# Fitting a minibinder to a greasy, charge-studded site on LysR

How do you cover a water-shy surface without stranding the charges around it? That is the problem at this mostly helical site on the transcriptional activator protein LysR from Pseudomonadota, where leucines and aromatic rings lie among lysines, arginines and acidic side chains. Our starting point is a helical minibinder of 69 residues. Every structure and binding effect described here comes from computation rather than measurement.

Target sequence: MKLRHLEIFYAVMTCGSLSRAAEALNISQPAASKALKSAEMRLGFTLFQRVRGKLLPTSEAITLFEKAQSIYQDLDNLRLLADNLARDPRAKITLGWSAKPGG

Starting binder: MLALLREFRDDFREEVGTESPVARELLALIDRYERKIIAEGGKASQLDVLAFQLKIVMLLPEARRRANN

Predicted starting complex, target first:
């Protein structure tokens, strides 16, 4: 699975529409639609379906998205530690918290 | 599954690059996950690997959203 396939999936899940997802990724809507279909072909299952004209995630998409979210707690702790190594002069040296004031 | 994770890491490096501190942090998380799989006998389900890859993508918008330019 390529990074781009996962990016379009995430964008549609968060934006709720293909056109808004395309805008967020700075690509055309036809390109976004093609990338999403390519992702579904590589996965072997559909990620989205039309219900009364609305684009809604399938149960497979929801399961995948929820599983990725459950990882967040462990990775969030690791990300916090990694942010302390990032560009924050006090936190990187002193174990402070200022590594992530705006990010 | 390790091969798929390594292919994802290579794709991440190509598409995102390695110059930003956040990109390096995410690559480090990929490497830590690889070590975890190896320590657990090299076994991971396809769903687990996909969920991890999606988690990496979820973290990109916080640090490298397209509007950062």
């Amino acid at each position: 699975m390529k990074l781009r396939h996962l990016e379009i999936f995430y964008a549609v899940m968060t934006c709720g529409s293909l056109s808004r997802a395309a805008e967020a990724l700075n690509i055309s809507q036809p390109a976004a639609s093609k990338a999403l279909k390519s992702a579904e072909m590589r996965l072997g299952f559909t990620l989205f379906q039309r219900v009364r004209g609305k684009l809604l995630p399938t149960s497979e998409a929801i399961t995948l998205f929820e599983k990725a979210q459950s990882i967040y707690q462990d990775l969030d702790n690791l990300r916090l530690l990694a942010d302390n190594l990032a560009r924050d002069p006090r936190a990187k040296i002193t174990l402070g918290w200022s590594a992530k004031p705006g990010g | 599954m390790l091969a798929l994770l390594r292919e994802f890491r290579d794709d991440f490096r190509e598409e995102v690059g390695t110059e930003s501190p956040v990109a390096r942090e995410l690559l480090a998380l990929i490497d830590r996950y690889e070590r975890k799989i190896i320590a657990e006998g090299g076994k991971a389900s396809q769903l687990d690997v996909l969920a991890f890859q999606l988690k990496i993508v979820m973290l990109l918008p916080e640090a490298r959203r397209r509007a950062n330019n």

A script chooses the mutations, all in the binder. Each design is built from and compared with the running best, initially the starting binder.

## p.Leu54Arg, p.Val57Ile and p.Leu59Val

Q: How does helix 3 fare with Arg54, Ile57 and Val59?

A: It makes a far poorer predicted binder. Leu54 originally nestles among target Leu6, Phe9, Leu64, Phe65 and Ala68, Val57 meets target Leu6 and Glu7, and Leu59 has no consistent partner. The mutant cannot be placed reliably. Burying arginine's charge is a plausible cause, though the mutations aren't separated.

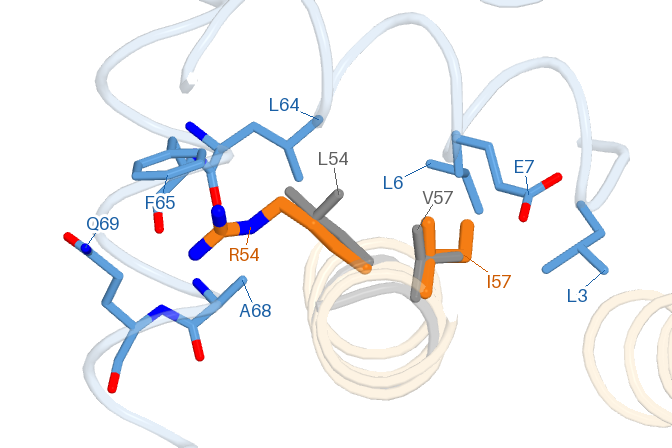
p.Leu54Arg and p.Val57Ile overlaid on the earlier pose, with old side chains gray, new ones orange, and target residues including Leu6, Glu7 and Phe65 blue. Each close-up shows one of several predicted models, with close polar atoms joined by dashes; only those that persist from model to model count as bonds in the text.

## p.Val57Asn

Q: Can asparagine stand in for Val57?

A: No, the predicted loss is large. Valine rests against target Leu6 and Glu7, whereas the asparagine version has no convincing bound arrangement. A polar amide here probably gives up water without finding replacement hydrogen bonds.

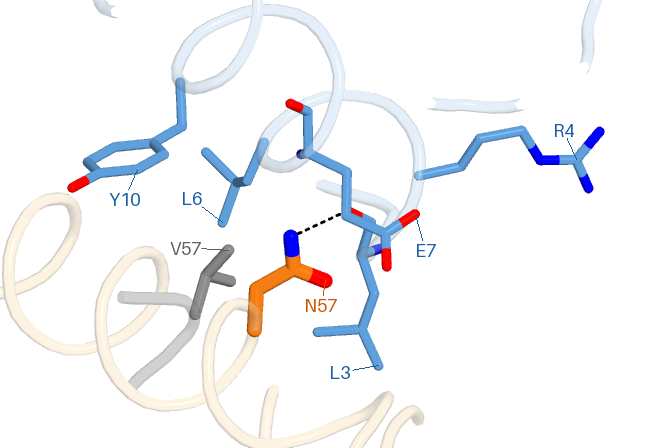
p.Val57Asn beside target Leu6, Glu7 and Tyr10.

## p.Leu50Tyr, p.Leu54Gln and p.Met58Ala

Q: What about Tyr50, Gln54 and Ala58 along helix 3?

A: This design is expected to be a much weaker binder. Leu50 had covered target Met1 and Leu43, Met58 target Tyr10 and Ala68, and Leu54 its nonpolar pocket. The new contacts are uncertain, but together these mutations likely erode the helix's greasy face.

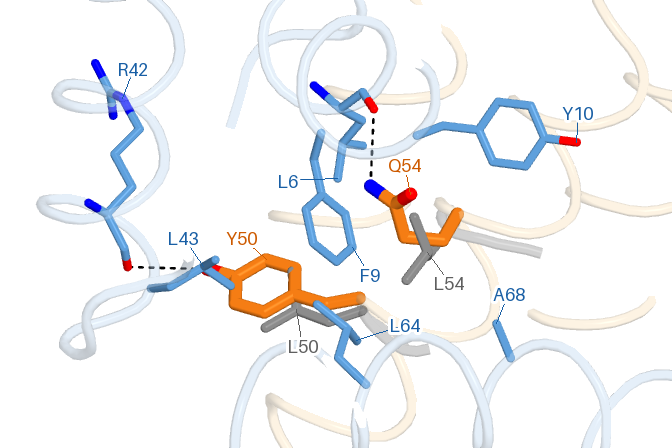
p.Leu54Gln and p.Leu50Tyr with target Leu6, Phe9 and Leu43.

## p.Asp48Asn

Q: Does neutralizing Asp48 to asparagine matter?

A: Predicted binding hardly changes. This helix 3 residue trades a salt bridge with target Lys67 for a glancing contact. The binder also shifts, and its Glu7 hydrogen-bonds to the target Met1 backbone. Either that compensates, or the bridge is worth little.

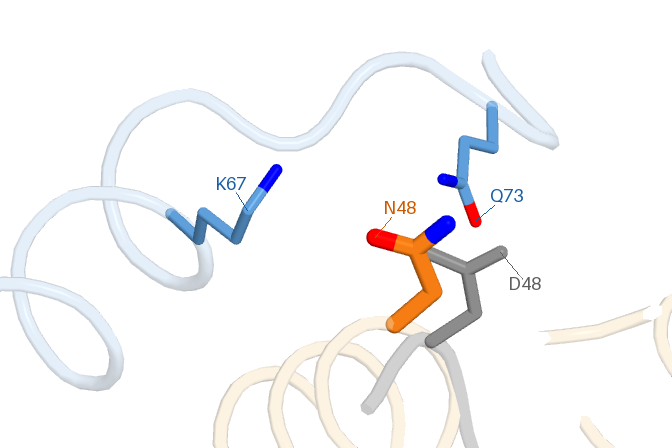
p.Asp48Asn with target Lys67 and Gln73.

## p.Phe8Leu, p.Leu29Arg and p.Leu47Phe

Q: What comes of Leu8, Arg29 and Phe47, one in each helix?

A: The result is a poorer predicted binder. Originally, Phe8 lies against target Leu3 and Leu6, Leu29 against target Leu75 and Leu78, and Leu47 against target Leu64 and Lys67. With no dependable model of the mutant complex, a smaller side chain at 8 and a charge facing leucines at 29 are only suspects.

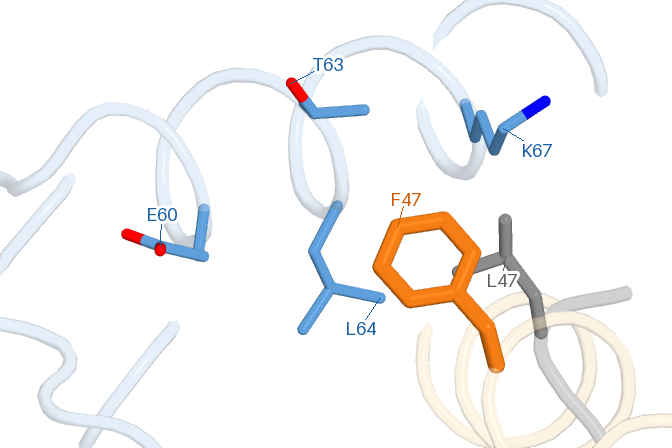
p.Leu47Phe near target Thr63, Leu64 and Lys67.

## p.Glu15Asp

Q: What if Glu15 in helix 1 shortens to aspartate?

A: The prediction stays level. Both acids touch target Leu3. Aspartate sits near the like-charged target Glu7, while binder Phe52 picks up target Ile71, so small effects may cancel.

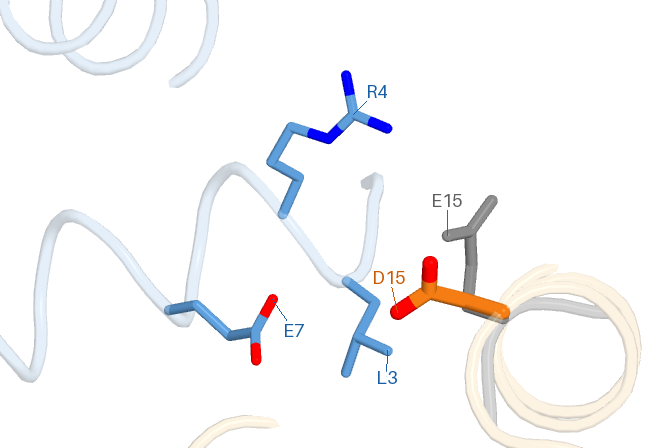
p.Glu15Asp beside target Leu3, Arg4 and Glu7.

## p.Asp48Tyr, p.Phe52Val and p.Met58Val

Q: How do Tyr48, Val52 and Val58 suit helix 3?

A: They bring a large predicted loss. The original residues reach target Lys67 from position 48, Leu75 from 52, and Tyr10 and Ala68 from 58. No trustworthy placement emerges afterward. Valine branches close to the backbone and is a mediocre helix former, so adding two may disturb both shape and packing.

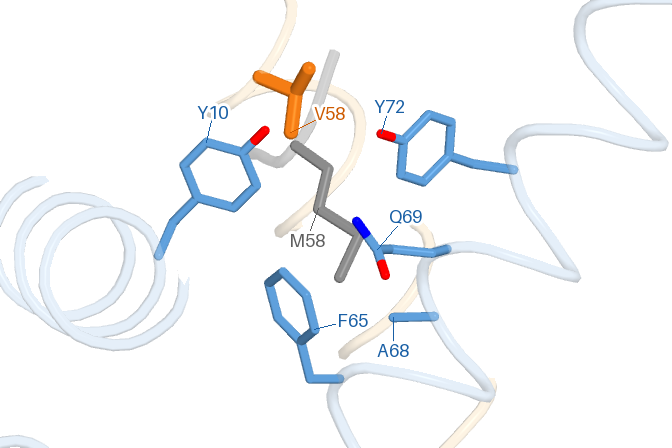
p.Met58Val among target Tyr10, Ala68 and Tyr72.

## p.Leu47Phe

Q: What does phenylalanine at 47 do alone?

A: It leaves predicted binding about the same. The ring keeps leucine's contacts with target Leu64 and Lys67 and adds Thr63, while binder Glu7 bonds to the target Met1 backbone. The earlier loss involving Phe47 therefore probably depends on p.Phe8Leu, p.Leu29Arg or the combination.

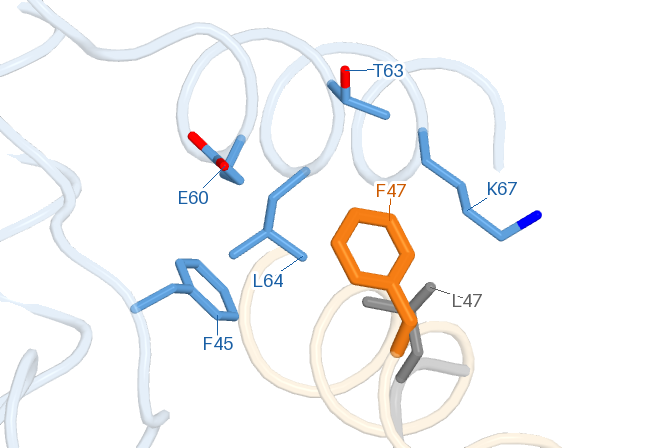
p.Leu47Phe with target Phe45, Thr63, Leu64 and Lys67.

## p.Lys55Ala

Q: What happens when Lys55 in helix 3 is trimmed to alanine?

A: We get a better predicted binder, which becomes the running best. Lysine had leaned on target Ile71, Tyr72 and Leu75, and alanine keeps the first two. The binder resettles: its Met58 reaches target Tyr72, its Leu54 exchanges target Leu64 for Tyr10, and its Glu7 bonds to the target Met1 backbone. A small, helix-friendly side chain probably fits this nonpolar patch more comfortably than a long, charged one.

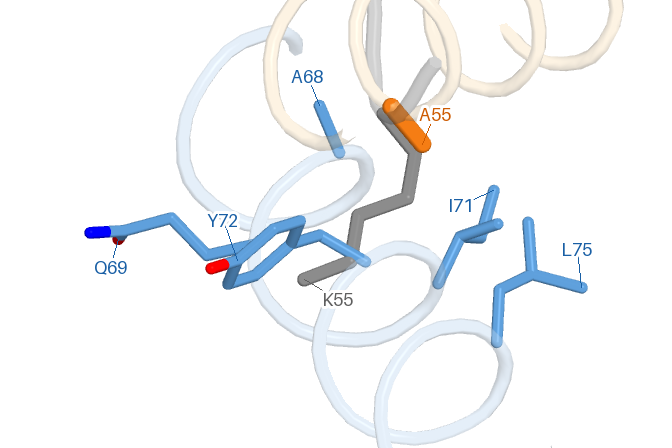
p.Lys55Ala facing target Ile71, Tyr72 and Leu75.

## p.Asp11His, p.Glu25Trp and p.Leu59Arg

Q: With Ala55 in place, what do His11, Trp25 and Arg59 do?

A: The design is expected to be a weaker binder. In helix 1, His11 retains target Lys2 but loses aspartate's hydrogen bond to the Leu3 backbone. In helix 2, Trp25 adds target Leu75 to the existing Arg79 contact. Arg59 gives up target Leu75 and forms a salt bridge with Asp76, but sits near positive Arg79.

Elsewhere, despite some new packing, binder Leu54 loses target Leu6 and binder Glu15 approaches target Glu7. Repulsion and lost contacts may outweigh the new bridge.

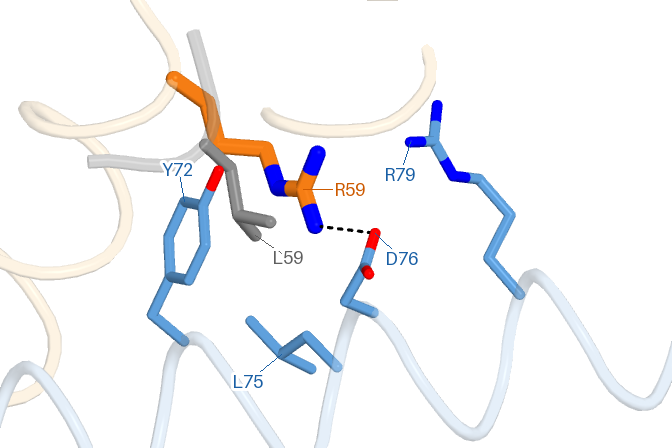
p.Leu59Arg with target Tyr72, Leu75, Asp76 and Arg79.

## p.Gln53Met

Q: Does methionine in place of Gln53 make a difference?

A: No appreciable one is predicted. This helix 3 side chain switches from target Leu6 to Met1. Binder Glu7 also settles against target Met1, while binder Leu29 leaves target Leu75, which looks like an even trade.

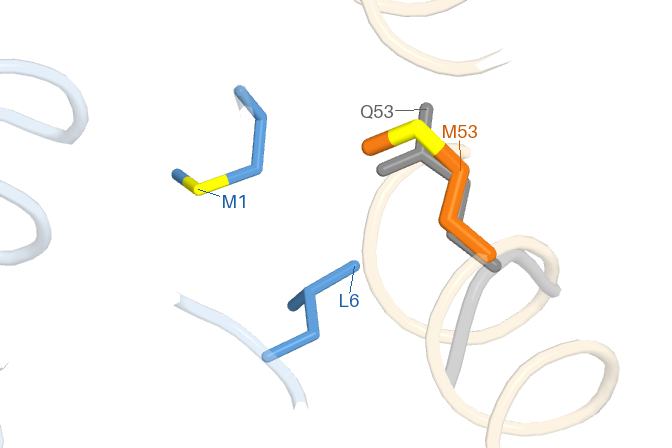
p.Gln53Met near target Met1 and Leu6.

## p.Gln46Arg, p.Leu47Met and p.Pro61Thr

Q: What about Arg46, Met47 and Thr61 in helix 3?

A: The predicted gain is large, and all three join Ala55 in the running best. Gln46 had hydrogen-bonded to the target Leu43 backbone; Arg46 bonds to the backbones of both Arg42 and Leu43 and rests against Leu43. Met47 keeps target Leu64 and Lys67 while swapping Thr63 for Phe45. Thr61 meets target Tyr10, where proline had no lasting contact. Binder Met58 gains target Phe65, and binder Leu54 loses target Tyr10.

Better anchoring and the removal of a helix-disrupting proline could both help, but no single mutation can claim the credit.

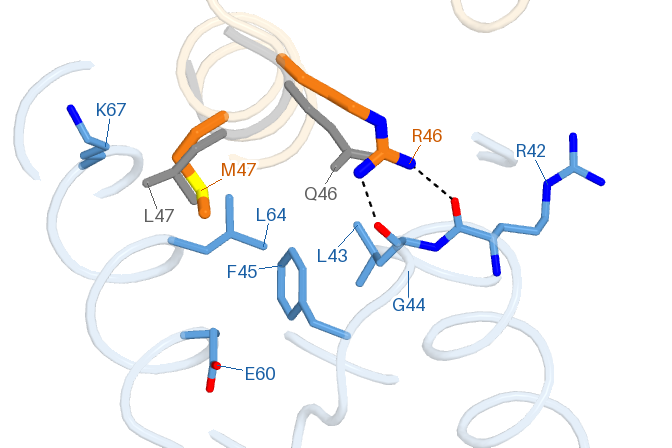
p.Leu47Met and p.Gln46Arg with target Arg42, Leu43, Phe45 and Leu64.

## p.Arg46Tyr

Q: Can tyrosine stand in for Arg46?

A: Yes, with similar predicted binding, though the running best keeps arginine. Tyr46 preserves the hydrogen bonds to the target Arg42 and Leu43 backbones and the packing against Leu43. Binder Leu50 gains target Phe45 as binder Glu25 loses its salt bridge and packing with target Arg79. Positive charge at 46 appears dispensable.

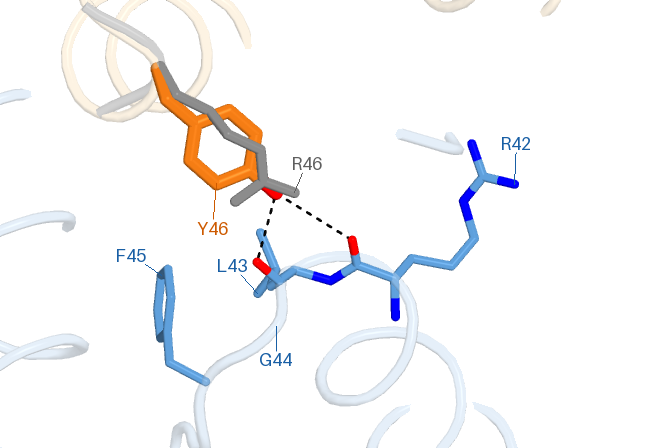
p.Arg46Tyr beside target Arg42, Leu43, Gly44 and Phe45.

## p.Arg32Glu, p.Arg46Pro and p.Met58Arg

Q: How does the binder fare with Glu32, Pro46 and Arg58?

A: It is expected to be a far weaker binder. Position 32 in helix 2 has no regular partner either way. Pro46, which cannot donate a hydrogen bond, loses target Arg42 and Leu43. Arg58 keeps target Tyr10 and Tyr72 but drops Phe65, Ala68 and Gln69, and binder Glu7 loses its bond to target Met1. Lost anchoring and a charge in largely nonpolar surroundings may both contribute.

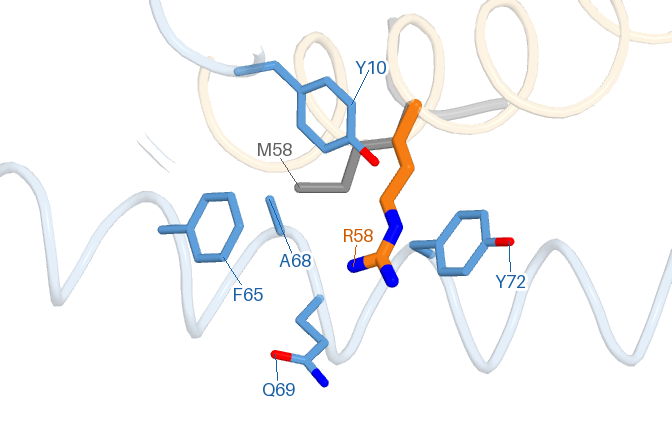
p.Met58Arg among target Tyr10, Phe65 and Tyr72.

## p.Arg46Lys, p.Gln53Val and p.Met58Phe

Q: What comes of Lys46, Val53 and Phe58?

A: They produce a predicted loss. Lys46 holds target Leu43 but misses the Arg42 backbone. Val53 sits against target Leu6, which glutamine only grazes in the running best, and Phe58 keeps all of methionine's partners. Binder Leu50 gains target Phe45, while binder Glu25 loses its bridge to target Arg79. The missing polar links or the rigid ring might be responsible; the contacts don't settle it.

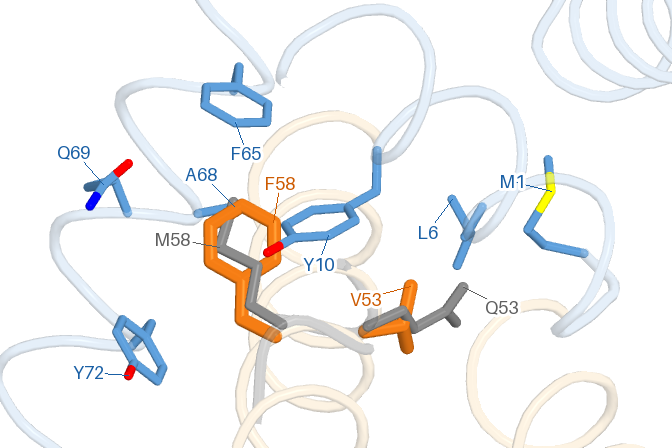
p.Met58Phe and p.Gln53Val with target Leu6, Tyr10, Phe65 and Tyr72.

## p.Met58Pro

Q: What if proline replaces Met58?

A: Predicted binding is roughly unchanged, a surprise within a helix. Proline retains target Tyr10 and Tyr72 but loses Phe65, Ala68 and Gln69. Among other rearrangements, binder Leu54 and Val57 pick up target Tyr10 as binder Thr61 leaves it. The contacts don't fully explain this tolerance, but methionine's full reach seems unnecessary.

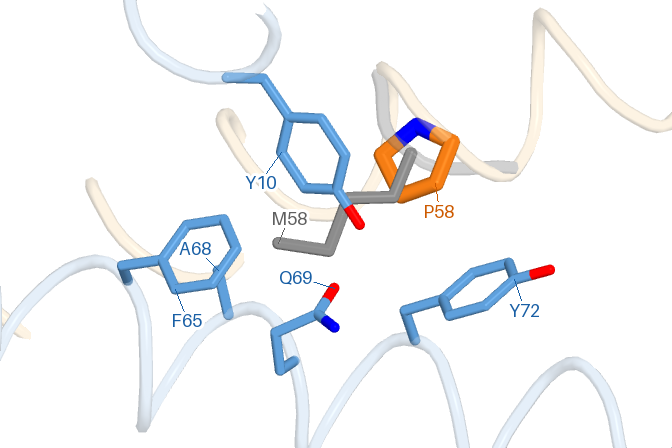
p.Met58Pro with target Tyr10, Phe65 and Tyr72.

## p.Leu59Met

Q: How does methionine compare with Leu59?

A: The two are about equal in predicted binding. Methionine keeps target Tyr72 and Leu75 and lets go of Asp76, suggesting that either greasy side chain covers this patch adequately.

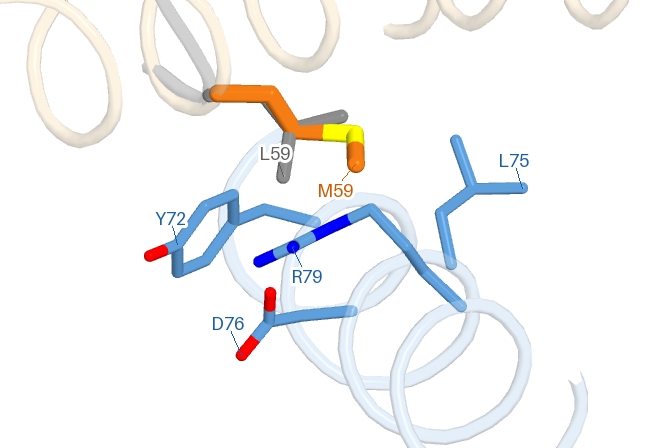
p.Leu59Met beside target Tyr72, Leu75 and Asp76.

## p.Asp11Leu, p.Ala51Trp and p.Thr61Asn

Q: What do Leu11, Trp51 and Asn61 do together?

A: They make a much poorer predicted binder. In the running best, Asp11 bonds to the target Leu3 backbone, Ala51 tucks against target Lys67 and Ala68, and Thr61 touches target Tyr10. The mutant's position is unresolved. Tryptophan may be too bulky for alanine's space, and leucine's side chain cannot hydrogen-bond, but neither effect is isolated.

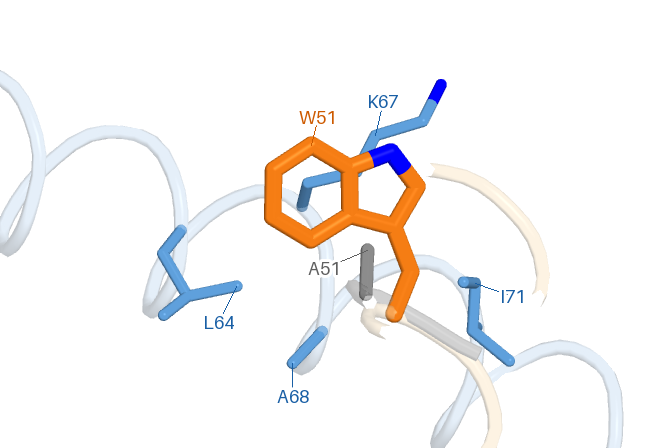
p.Ala51Trp among target Leu64, Lys67, Ala68 and Ile71.

## p.Arg32Val

Q: Does changing Arg32 to valine matter?

A: The prediction barely moves. Neither residue consistently reaches the target from helix 2, which probably explains the indifference, although binder Glu25 loses its packing against target Arg79.

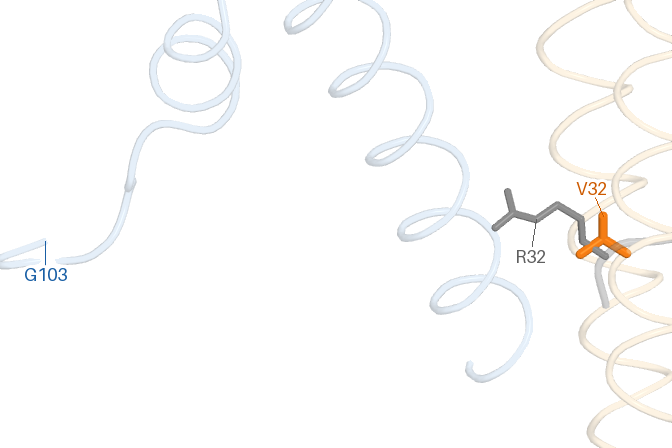
p.Arg32Val with target Gly103.

## The overall best: p.Gln46Arg, p.Leu47Met, p.Lys55Ala and p.Pro61Thr

The design carrying these four mutations is expected to be a far stronger binder than the start, and its interface is modelled with confidence.

Final binder: MLALLREFRDDFREEVGTESPVARELLALIDRYERKIIAEGGKASRMDVLAFQLAIVMLLTEARRRANN

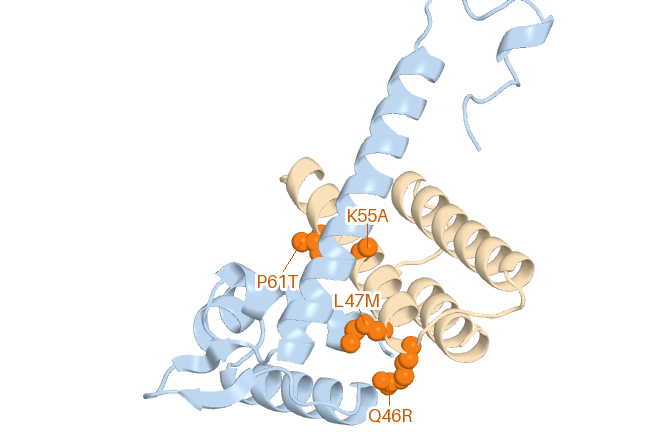
The whole final complex, with the target pale blue, the binder pale orange and side chains that differ from the start as orange spheres.

## What this target wants from a binder

The predictions favor a largely nonpolar face on helix 3. Binder Leu54 sits at its center against target Leu6, Phe9, Phe65 and Ala68, flanked by binder Leu50 and Val57. The clearest single-mutation evidence supports a nonpolar side chain at 57 and alanine over lysine at 55. Keeping 54 greasy and 51 small also looks sensible, though that rests on combined mutations. Binder positions 47 and 59 accept alternative hydrophobic residues, and 58 accepts methionine or proline against target Tyr10 and Tyr72.

Around that face, the favored designs hydrogen-bond to the target's backbone, reaching Leu3 from binder Asp11, and Arg42 and Leu43 from arginine or tyrosine at binder position 46. Threonine at 61 is favored over proline in the company of Arg46 and Met47. Individual salt bridges seem more negotiable.

The predictions argue against asparagine at 57 and, more tentatively, against polar or charged residues at 54, arginine at 58, bulk at 51 and proline at 46. They favor a snug, greasy center with hydrogen bonds holding its edges.